Client: The target is a thioesterase from unclassified Opitutaceae: MDVNRHANNIVYLRWVQDAAISHWRAAVDRATADAIAWVVARHEIDYKKPAFAGDVLVVRTWVEAMSAVTSERHCAIFRESDGQLLAQVRTVWCAVNPATGRPRRLPAGLDGTFVKVTSG

The starting nanobody, numbered sequentially, is: EVQLVESGGGVVQPGGSLRLSCAASGSISNIEVMAWYRQAPGKQRELVALITKGDSTYSADSVKGRFTISRVNAKDTVYLQMNSLRPEDTALYYCYMLEDKGYTTEEYWGQGTLVTVSS

Here is the predicted structure of the unmutated complex.
């Protein structure tokens, strides 16, 4: 699975970003999804246990707090086979207009909990 | 109403450094996002870096690792430290701030400060 600490960190960041974007696109209509792009302003990752090739992962993600233009998203990553917590992630996202790159106000009602199942 | 004044632009050799400053006419403690944008001749204005009210930061991929945004609320000032400058960084750099007024947001732009990187 991983013989390099940096490659392992990059894989977790990719999973977190994929889960967040996938649930965002599922949670809003296409017009809203096309009107907002997200930039990551901060990632914080606590590694608990390693993930291995063949592991099936469950990503539970939720929005903990929002400002007018930012969202604080949390992820917990579990191995399905034994329920072990593999990583906890906190991400600060900033909503921007994709055409101009300027921050924009978030639509109401974006908080909530999302679950994604992925396999390694 | 907040007025923004940029300074620190100039001509520099490739590999050099500059520090841009943006002084606000009022307190920046309630500003949701402060940012730097740049516009090269014939190009669209692009986001370079931003900092949130909570001090989380973002930098565009083209400048990541070279440019750092920061702020000092006591001075109502936002900075852009630009290191390892390249000719493609030549542009007019604009300070930007977004204030949340509740039902609306207000955007404030500076007039820009020119950065030229040339050998």
């Amino acid at each position: 699975m991983d013989v390099n600490r940096h490659a392992n960190n990059i894989v977790y960041l990719r999973w977190v970003q994929d889960a967040a974007i996938s649930h965002w696109r599922a949670a809003v209509d296409r017009a809203t999804a096309d009107a907002i792009a997200w930039v990551v302003a901060r990632h914080e990752i606590d590694y608990k246990k390693p993930a291995f090739a063949g592991d099936v992962l469950v990503v539970r993600t939720w929005v903990e707090a929002m400002s007018a233009v930012t969202s604080e998203r949390h992820c917990a990553i579990f191995r399905e086979s034994d329920g072990q917590l593999l990583a906890q992630v906190r991400t600060v996202w900033c909503a921007v207009n994709p055409a101009t790159g300027r921050p924009r106000r978030l639509p109401a009602g974006l908080d909530g909990t999302f679950v994604k199942v992925t396999s390694g | 109403e907040v007025q923004l004044v940029e300074s620190g632009g100039g001509v520099v050799q490739p590999g050099g450094s500059l520090r841009l400053s943006c002084a606000a006419s009022g307190s920046i403690s309630n500003i949701e996002v402060m940012a730097w944008y740049r516009q090269a001749p014939g190009k669209q204005r692009e986001l370079v870096a931003l900092i949130t009210k909570g001090d989380s930061t973002y930098s565009a991929d083209s400048v990541k690792g070279r440019f750092t945004i920061s702020r000092v609320n006591a001075k109502d000032t936002v900075y852009l430290q630009m290191n390892s400058l390249r000719p493609e960084d030549t542009a007019l750099y604009y300070c930007y701030m977004l204030e949340d007024k509740g039902y609306t947001t207000e955007e404030y732009w500076g007039q820009g400060t020119l950065v030229t990187v040339s050998s």

Consultant: All structures and outcomes here are computed, not measured.

Client: With Glu32→Lys and Tyr58→Trp, is the nanobody predicted to bind more strongly or more weakly?

Consultant: More weakly, so the parent stays. Its Glu32 in CDR1 hydrogen-bonds to target Ser67, and Tyr58 in CDR2 rests against target Val39 and Val40. The variant cannot be placed reliably; either charge reversal or the bigger ring could be responsible.

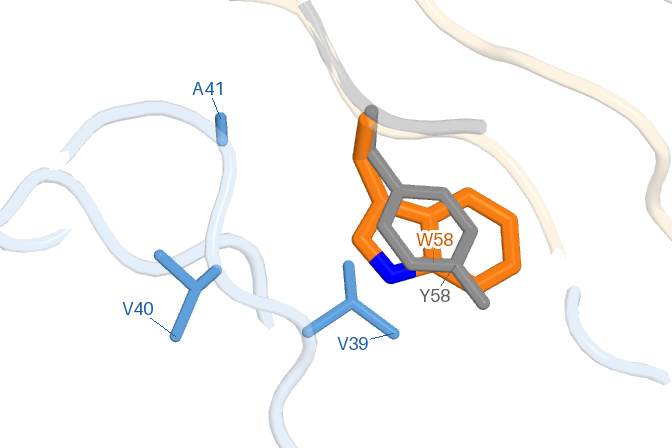
Tyr58→Trp overlaid on the parent's pose near target Val39, Val40 and Ala41, with the old side chain gray, the new orange and target residues blue. The close-ups each come from a single predicted structure, whose polar contacts are dashed; the text follows the consensus of the predictions, so the two can differ.

Client: True or false: Glu32→Tyr, Asp100→Trp and Tyr103→Glu change predicted binding very little.

Consultant: False; it deteriorates, and the docking is uncertain. Tyr103 only grazed target Arg105, but Asp100 in CDR3 formed a salt bridge with it. Aromatic rings replacing both Asp100 and Glu32 may sacrifice useful polar bonds.

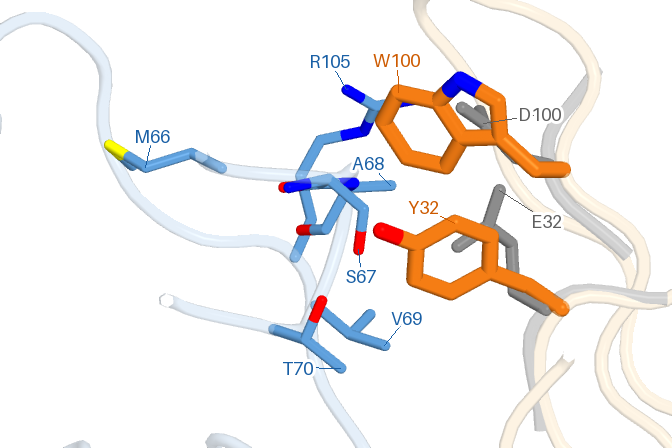
Glu32→Tyr and Asp100→Trp overlaid on the parent's pose near target Ser67, Ala68 and Arg105.

Client: In the model, do Val33→Phe and Ser56→Asn tighten or loosen the complex?

Consultant: They tighten it, giving a new parent. In CDR1, Phe33 keeps valine's contact with target Pro103 and also reaches Val69. In CDR2, Asn56 adds target Arg42 to serine's neighbours, Ala41 and Val92. Both larger side chains plausibly cover more surface.

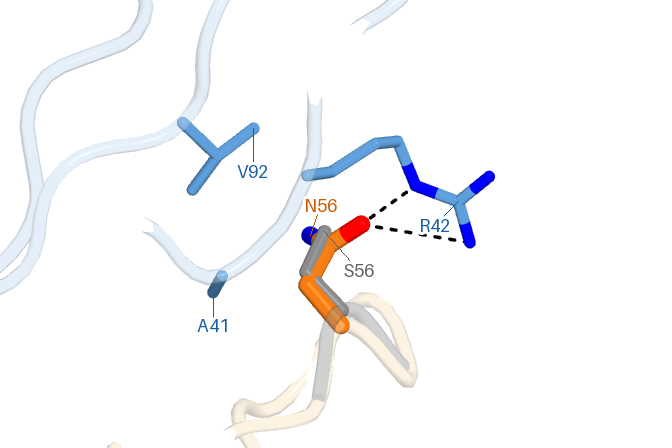
Ser56→Asn beside target Ala41, Arg42 and Val92.

Client: Do Leu50→Phe and Thr57→Trp, both in CDR2, improve or worsen predicted binding?

Consultant: They improve it and are carried forward. Leu50 only brushed target Val39 and Cys94, whereas Phe50 settles against both and Ala41, apparently filling a nonpolar gap. Trp57 retains threonine's backbone hydrogen bond to target Ala41, leaving its ring's contribution unclear.

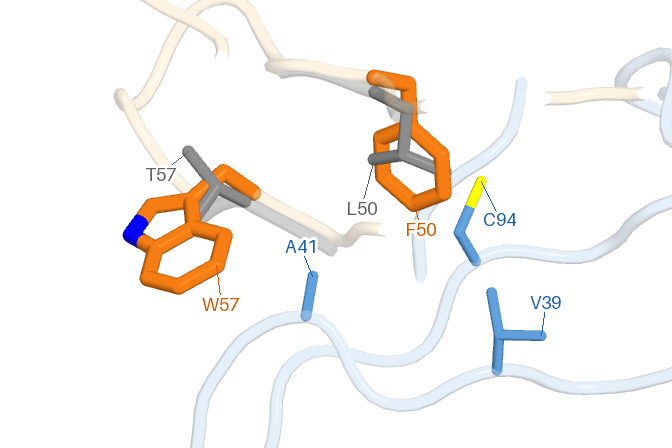
Leu50→Phe and Thr57→Trp with target Val39, Ala41 and Cys94.

Client: Say what Tyr96→Pro and Gly102→Lys do to the modelled interaction.

Consultant: They loosen it greatly, leaving no dependable placement. In CDR3, Tyr96 lay against target Pro103, and Gly102 skimmed target Arg105. Proline removes the ring and may distort the backbone, while lysine could repel the arginine.

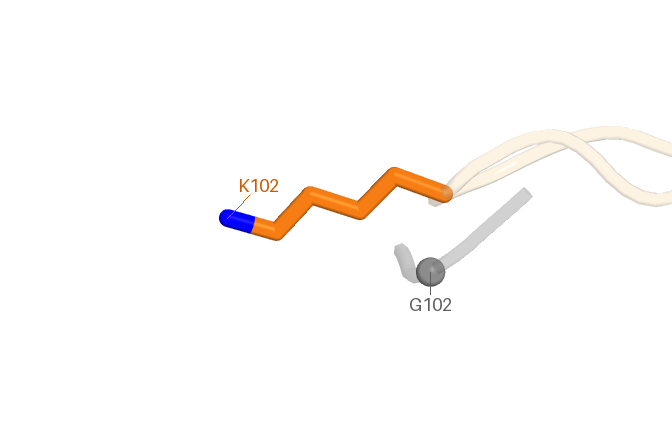
Gly102→Lys overlaid on the parent's pose, with no target residue close enough to draw.

Client: Is the Phe33→Tyr, Thr104→Asn variant predicted to bind more strongly or more weakly than the parent?

Consultant: More weakly, and the contacts don't explain it. Either ring at 33 meets target Val69, Cys94 and Pro103, and either residue at 104 hardly reaches target Arg105. Perhaps tyrosine's hydroxyl is costly in that nonpolar patch.

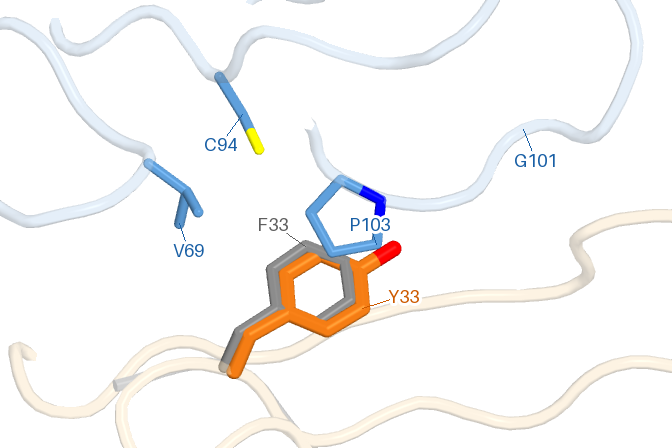
Phe33→Tyr among target Val69, Cys94, Gly101 and Pro103.

Client: True or false: Phe33→Val, Trp57→Thr and Asp100→Gly barely alter predicted binding.

Consultant: False; it deteriorates sharply, with no trustworthy arrangement. Two edits restore starting residues, removing the Phe33 and Trp57 rings. Glycine also lacks the side chain that touched target Ala68 and paired with Arg105. Their costs can't be separated.

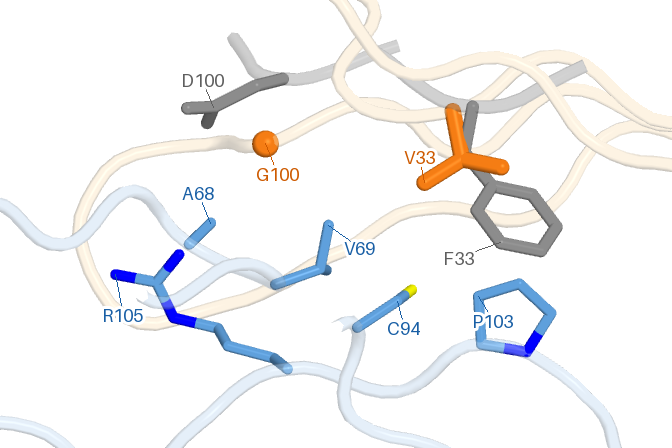
Phe33→Val and Asp100→Gly with target Ala68, Val69, Cys94, Pro103 and Arg105.

Client: Do Glu32→Asn and Phe50→Tyr tighten or loosen the computed complex?

Consultant: They loosen it greatly, and its geometry becomes uncertain. Asparagine removes the charge from target Ser67's hydrogen-bond partner. Tyrosine brings a hydroxyl toward target Val39, Ala41 and Cys94, which may offer it little compensation for losing water.

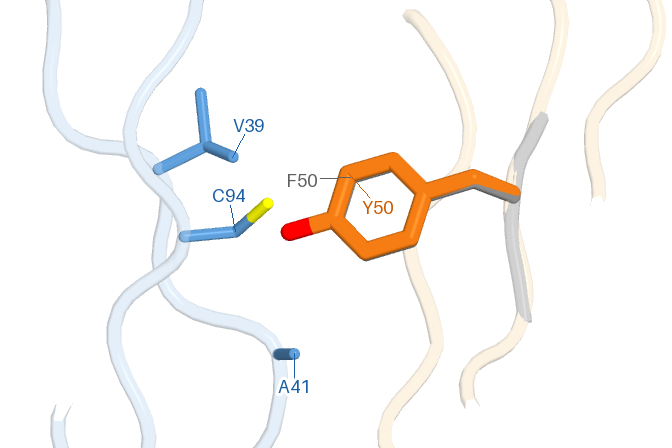
Phe50→Tyr overlaid on the parent's pose near target Val39, Ala41 and Cys94.

Client: Can you tell me whether Asn56→Met and Glu107→Tyr improve or worsen predicted binding?

Consultant: They worsen it considerably, and no clear pose emerges. Glu107 in CDR3 made a salt bridge with target Arg102, which tyrosine cannot replace. Methionine may also suit the space beside target Arg42 less than compact, polar asparagine.

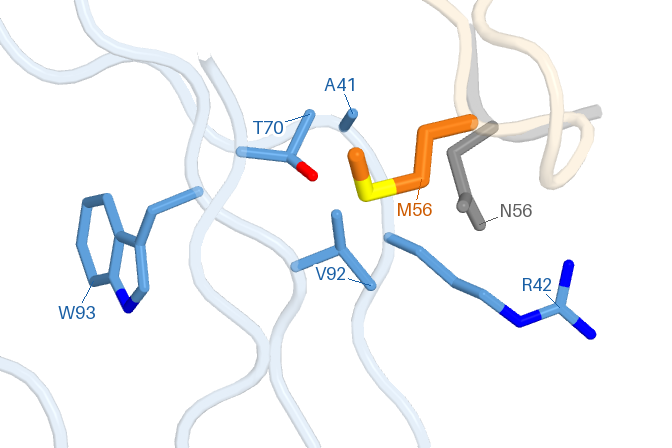
Asn56→Met overlaid on the parent's pose near target Ala41, Arg42 and Val92.

Client: What do Phe50→Val and Asn56→Met do to the modelled interaction?

Consultant: They loosen it greatly, again without a reliable placement. Valine is probably too short to span target Val39, Ala41 and Cys94. Met56 is suspect too, though here, as last round, it has a companion edit.

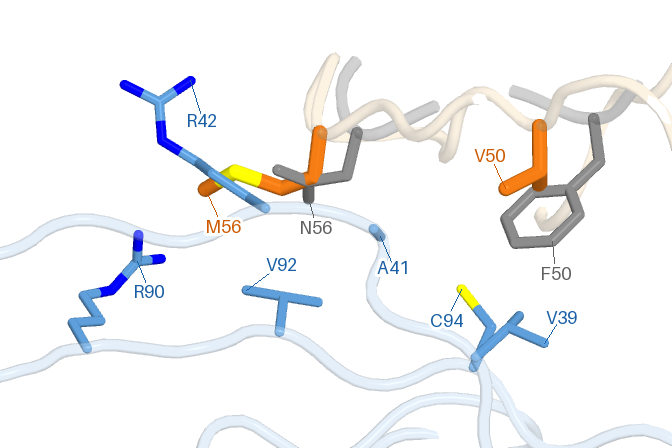
Phe50→Val and Asn56→Met with target Val39, Ala41, Arg42, Val92 and Cys94.

Client: Is a stronger or weaker binder predicted with Tyr58→Asp and Thr105→Gly?

Consultant: A much weaker one, of uncertain orientation. Aspartate puts a charge where a ring covered target Val39, probably a poor exchange. The nanobody's Thr105 scarcely met target Arg105, but glycine could make CDR3 floppier.

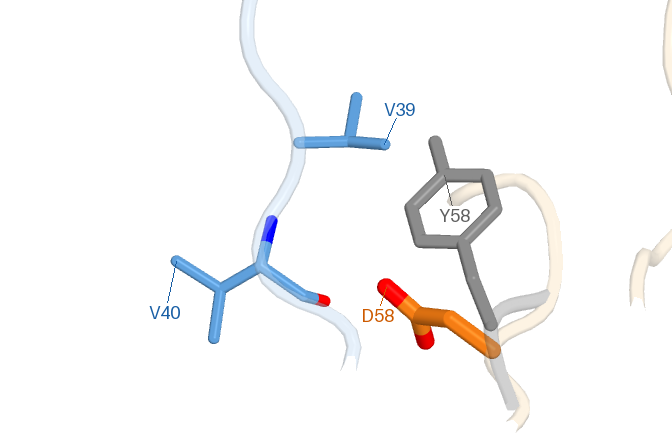
Tyr58→Asp overlaid on the parent's pose near target Val39 and Val40.

Client: True or false: Ile28→Leu and Tyr103→Asp leave predicted binding much the same.

Consultant: False; it improves, and this becomes the parent. Neither residue at 28 in CDR1 steadily contacts the target. Asp103 forms a backbone hydrogen bond to target Arg105, which tyrosine merely grazed. Its negative charge may help, although this round doesn't isolate it and Glu103 appeared in an earlier, unsuccessful combination.

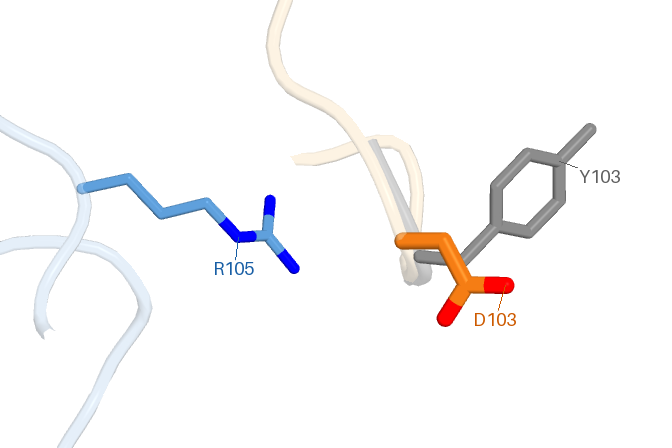
Tyr103→Asp beside target Arg105.

Client: In the model, do Asn56→Tyr and Tyr58→Ile tighten or loosen the complex?

Consultant: They loosen it greatly. Tyr56 gains a hydrogen bond to target Arg90 but leaves Ala41, which Ile58 now touches alongside Val39. Between them, Trp57 loses its backbone hydrogen bond to target Ala41, suggesting that the new contacts don't repay a disturbed strand pairing.

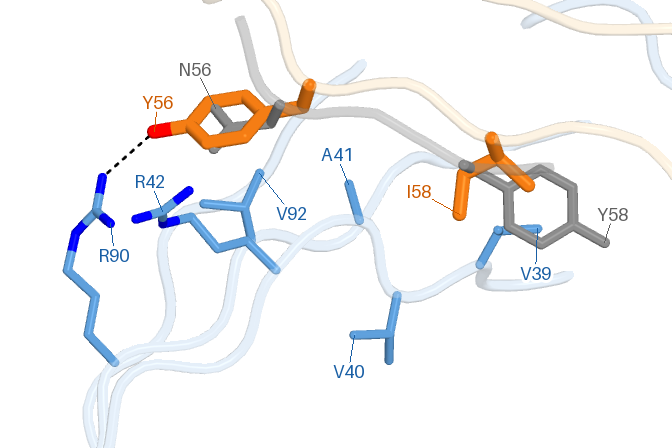
Asn56→Tyr and Tyr58→Ile with target Val39, Ala41, Arg42, Arg90 and Val92.

Client: Do Tyr96→Val and Thr105→Asp improve or worsen predicted binding?

Consultant: They worsen it markedly, leaving the docking unresolved. Thr105 was only marginally near target Ala68 and Arg105. Valine, like proline earlier, removes the ring against target Pro103, a plausible common cause.

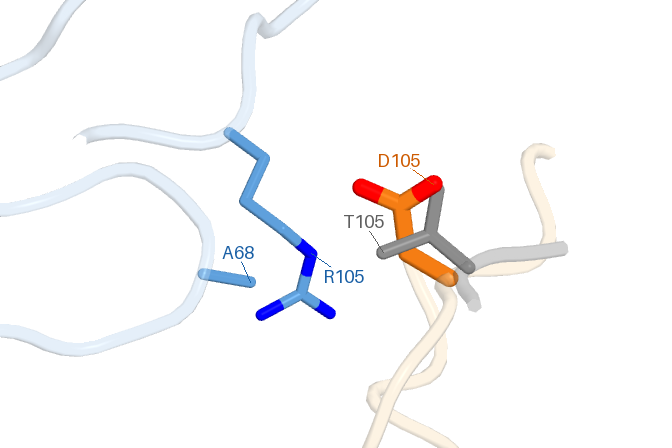
Thr105→Asp near target Ala68 and Arg105.

Client: Say what Asn56→Asp and Thr104→Glu do to the modelled interaction.

Consultant: Nothing notable; it holds, and the parent stays. Asp56 keeps asparagine's contacts and adds a salt bridge to target Arg42, while the nanobody's Leu98 gains contact with target Val69. Glu104 remains at the fringe of target Arg105. Stripping water from the new charges may offset those gains.

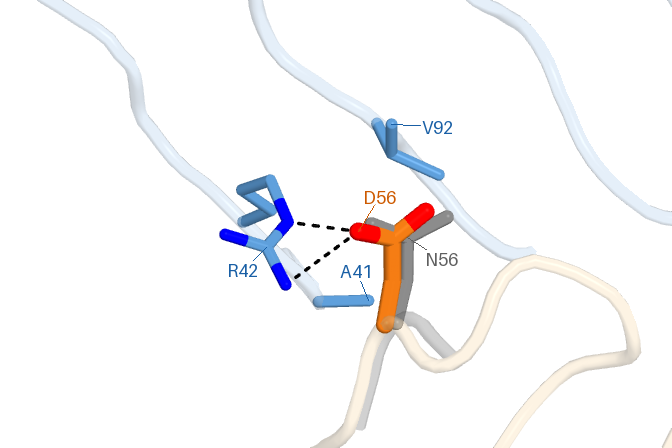
Asn56→Asp beside target Ala41, Arg42 and Val92.

Client: Do Glu32→Asp, Lys53→Arg and Thr104→Glu give a stronger or weaker predicted binder?

Consultant: A stronger one, so they are kept. Glu32 had only slight contact with target Ser67 in this parent. The shorter Asp32 hydrogen-bonds to it and to the backbone of target Ala68 and Val69. That is the likeliest explanation, though not isolated: position 53 has no steady contact either way, and 104 stays peripheral.

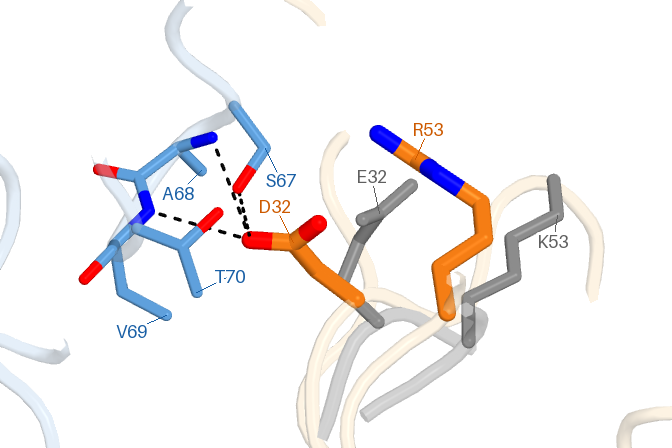
Glu32→Asp and Lys53→Arg with target Ser67, Ala68, Val69 and Thr70.

Client: Which design is best overall?

Consultant: That last variant, predicted to bind far better than the start, with moderate confidence in its interface: EVQLVESGGGVVQPGGSLRLSCAASGSLSNIDFMAWYRQAPGKQRELVAFITRGDNWYSADSVKGRFTISRVNAKDTVYLQMNSLRPEDTALYYCYMLEDKGDETEEYWGQGTLVTVSS

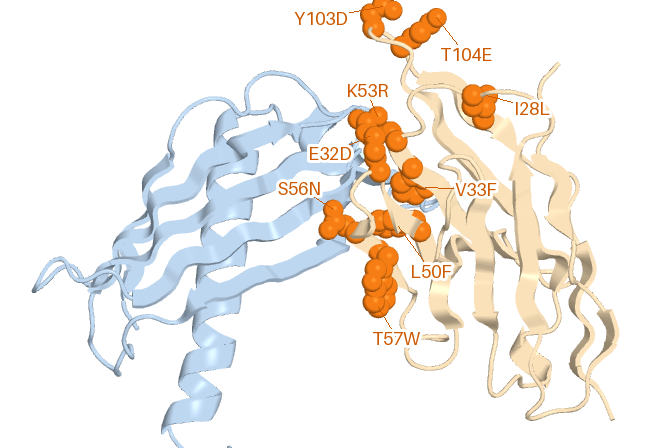
The final complex, target pale blue and nanobody pale orange, with side chains differing from the start as orange spheres.

Client: What does this target want from a binder?

Consultant: The predictions, all from combined edits, favor an aromatic core with polar edges. Phe33 and Phe50 cover the target's Val39, Ala41, Val69, Cys94 and Pro103, flanked by Tyr58 on Val39 and Tyr96 on Pro103. Position 57 pairs its backbone with target Ala41, and 56 suits compact asparagine or aspartate beside target Arg42.

At the edges, they favor Asp32 for the target's Ser67 loop, Asp100 and perhaps Asp103 for its Arg105, and Glu107 for its Arg102, which framework Tyr37 and Trp109 also contact.

They argue against shrinking the core rings, adding hydroxyls at 33 or 50, putting long side chains at 56, or giving up the acids at 32, 100 and 107.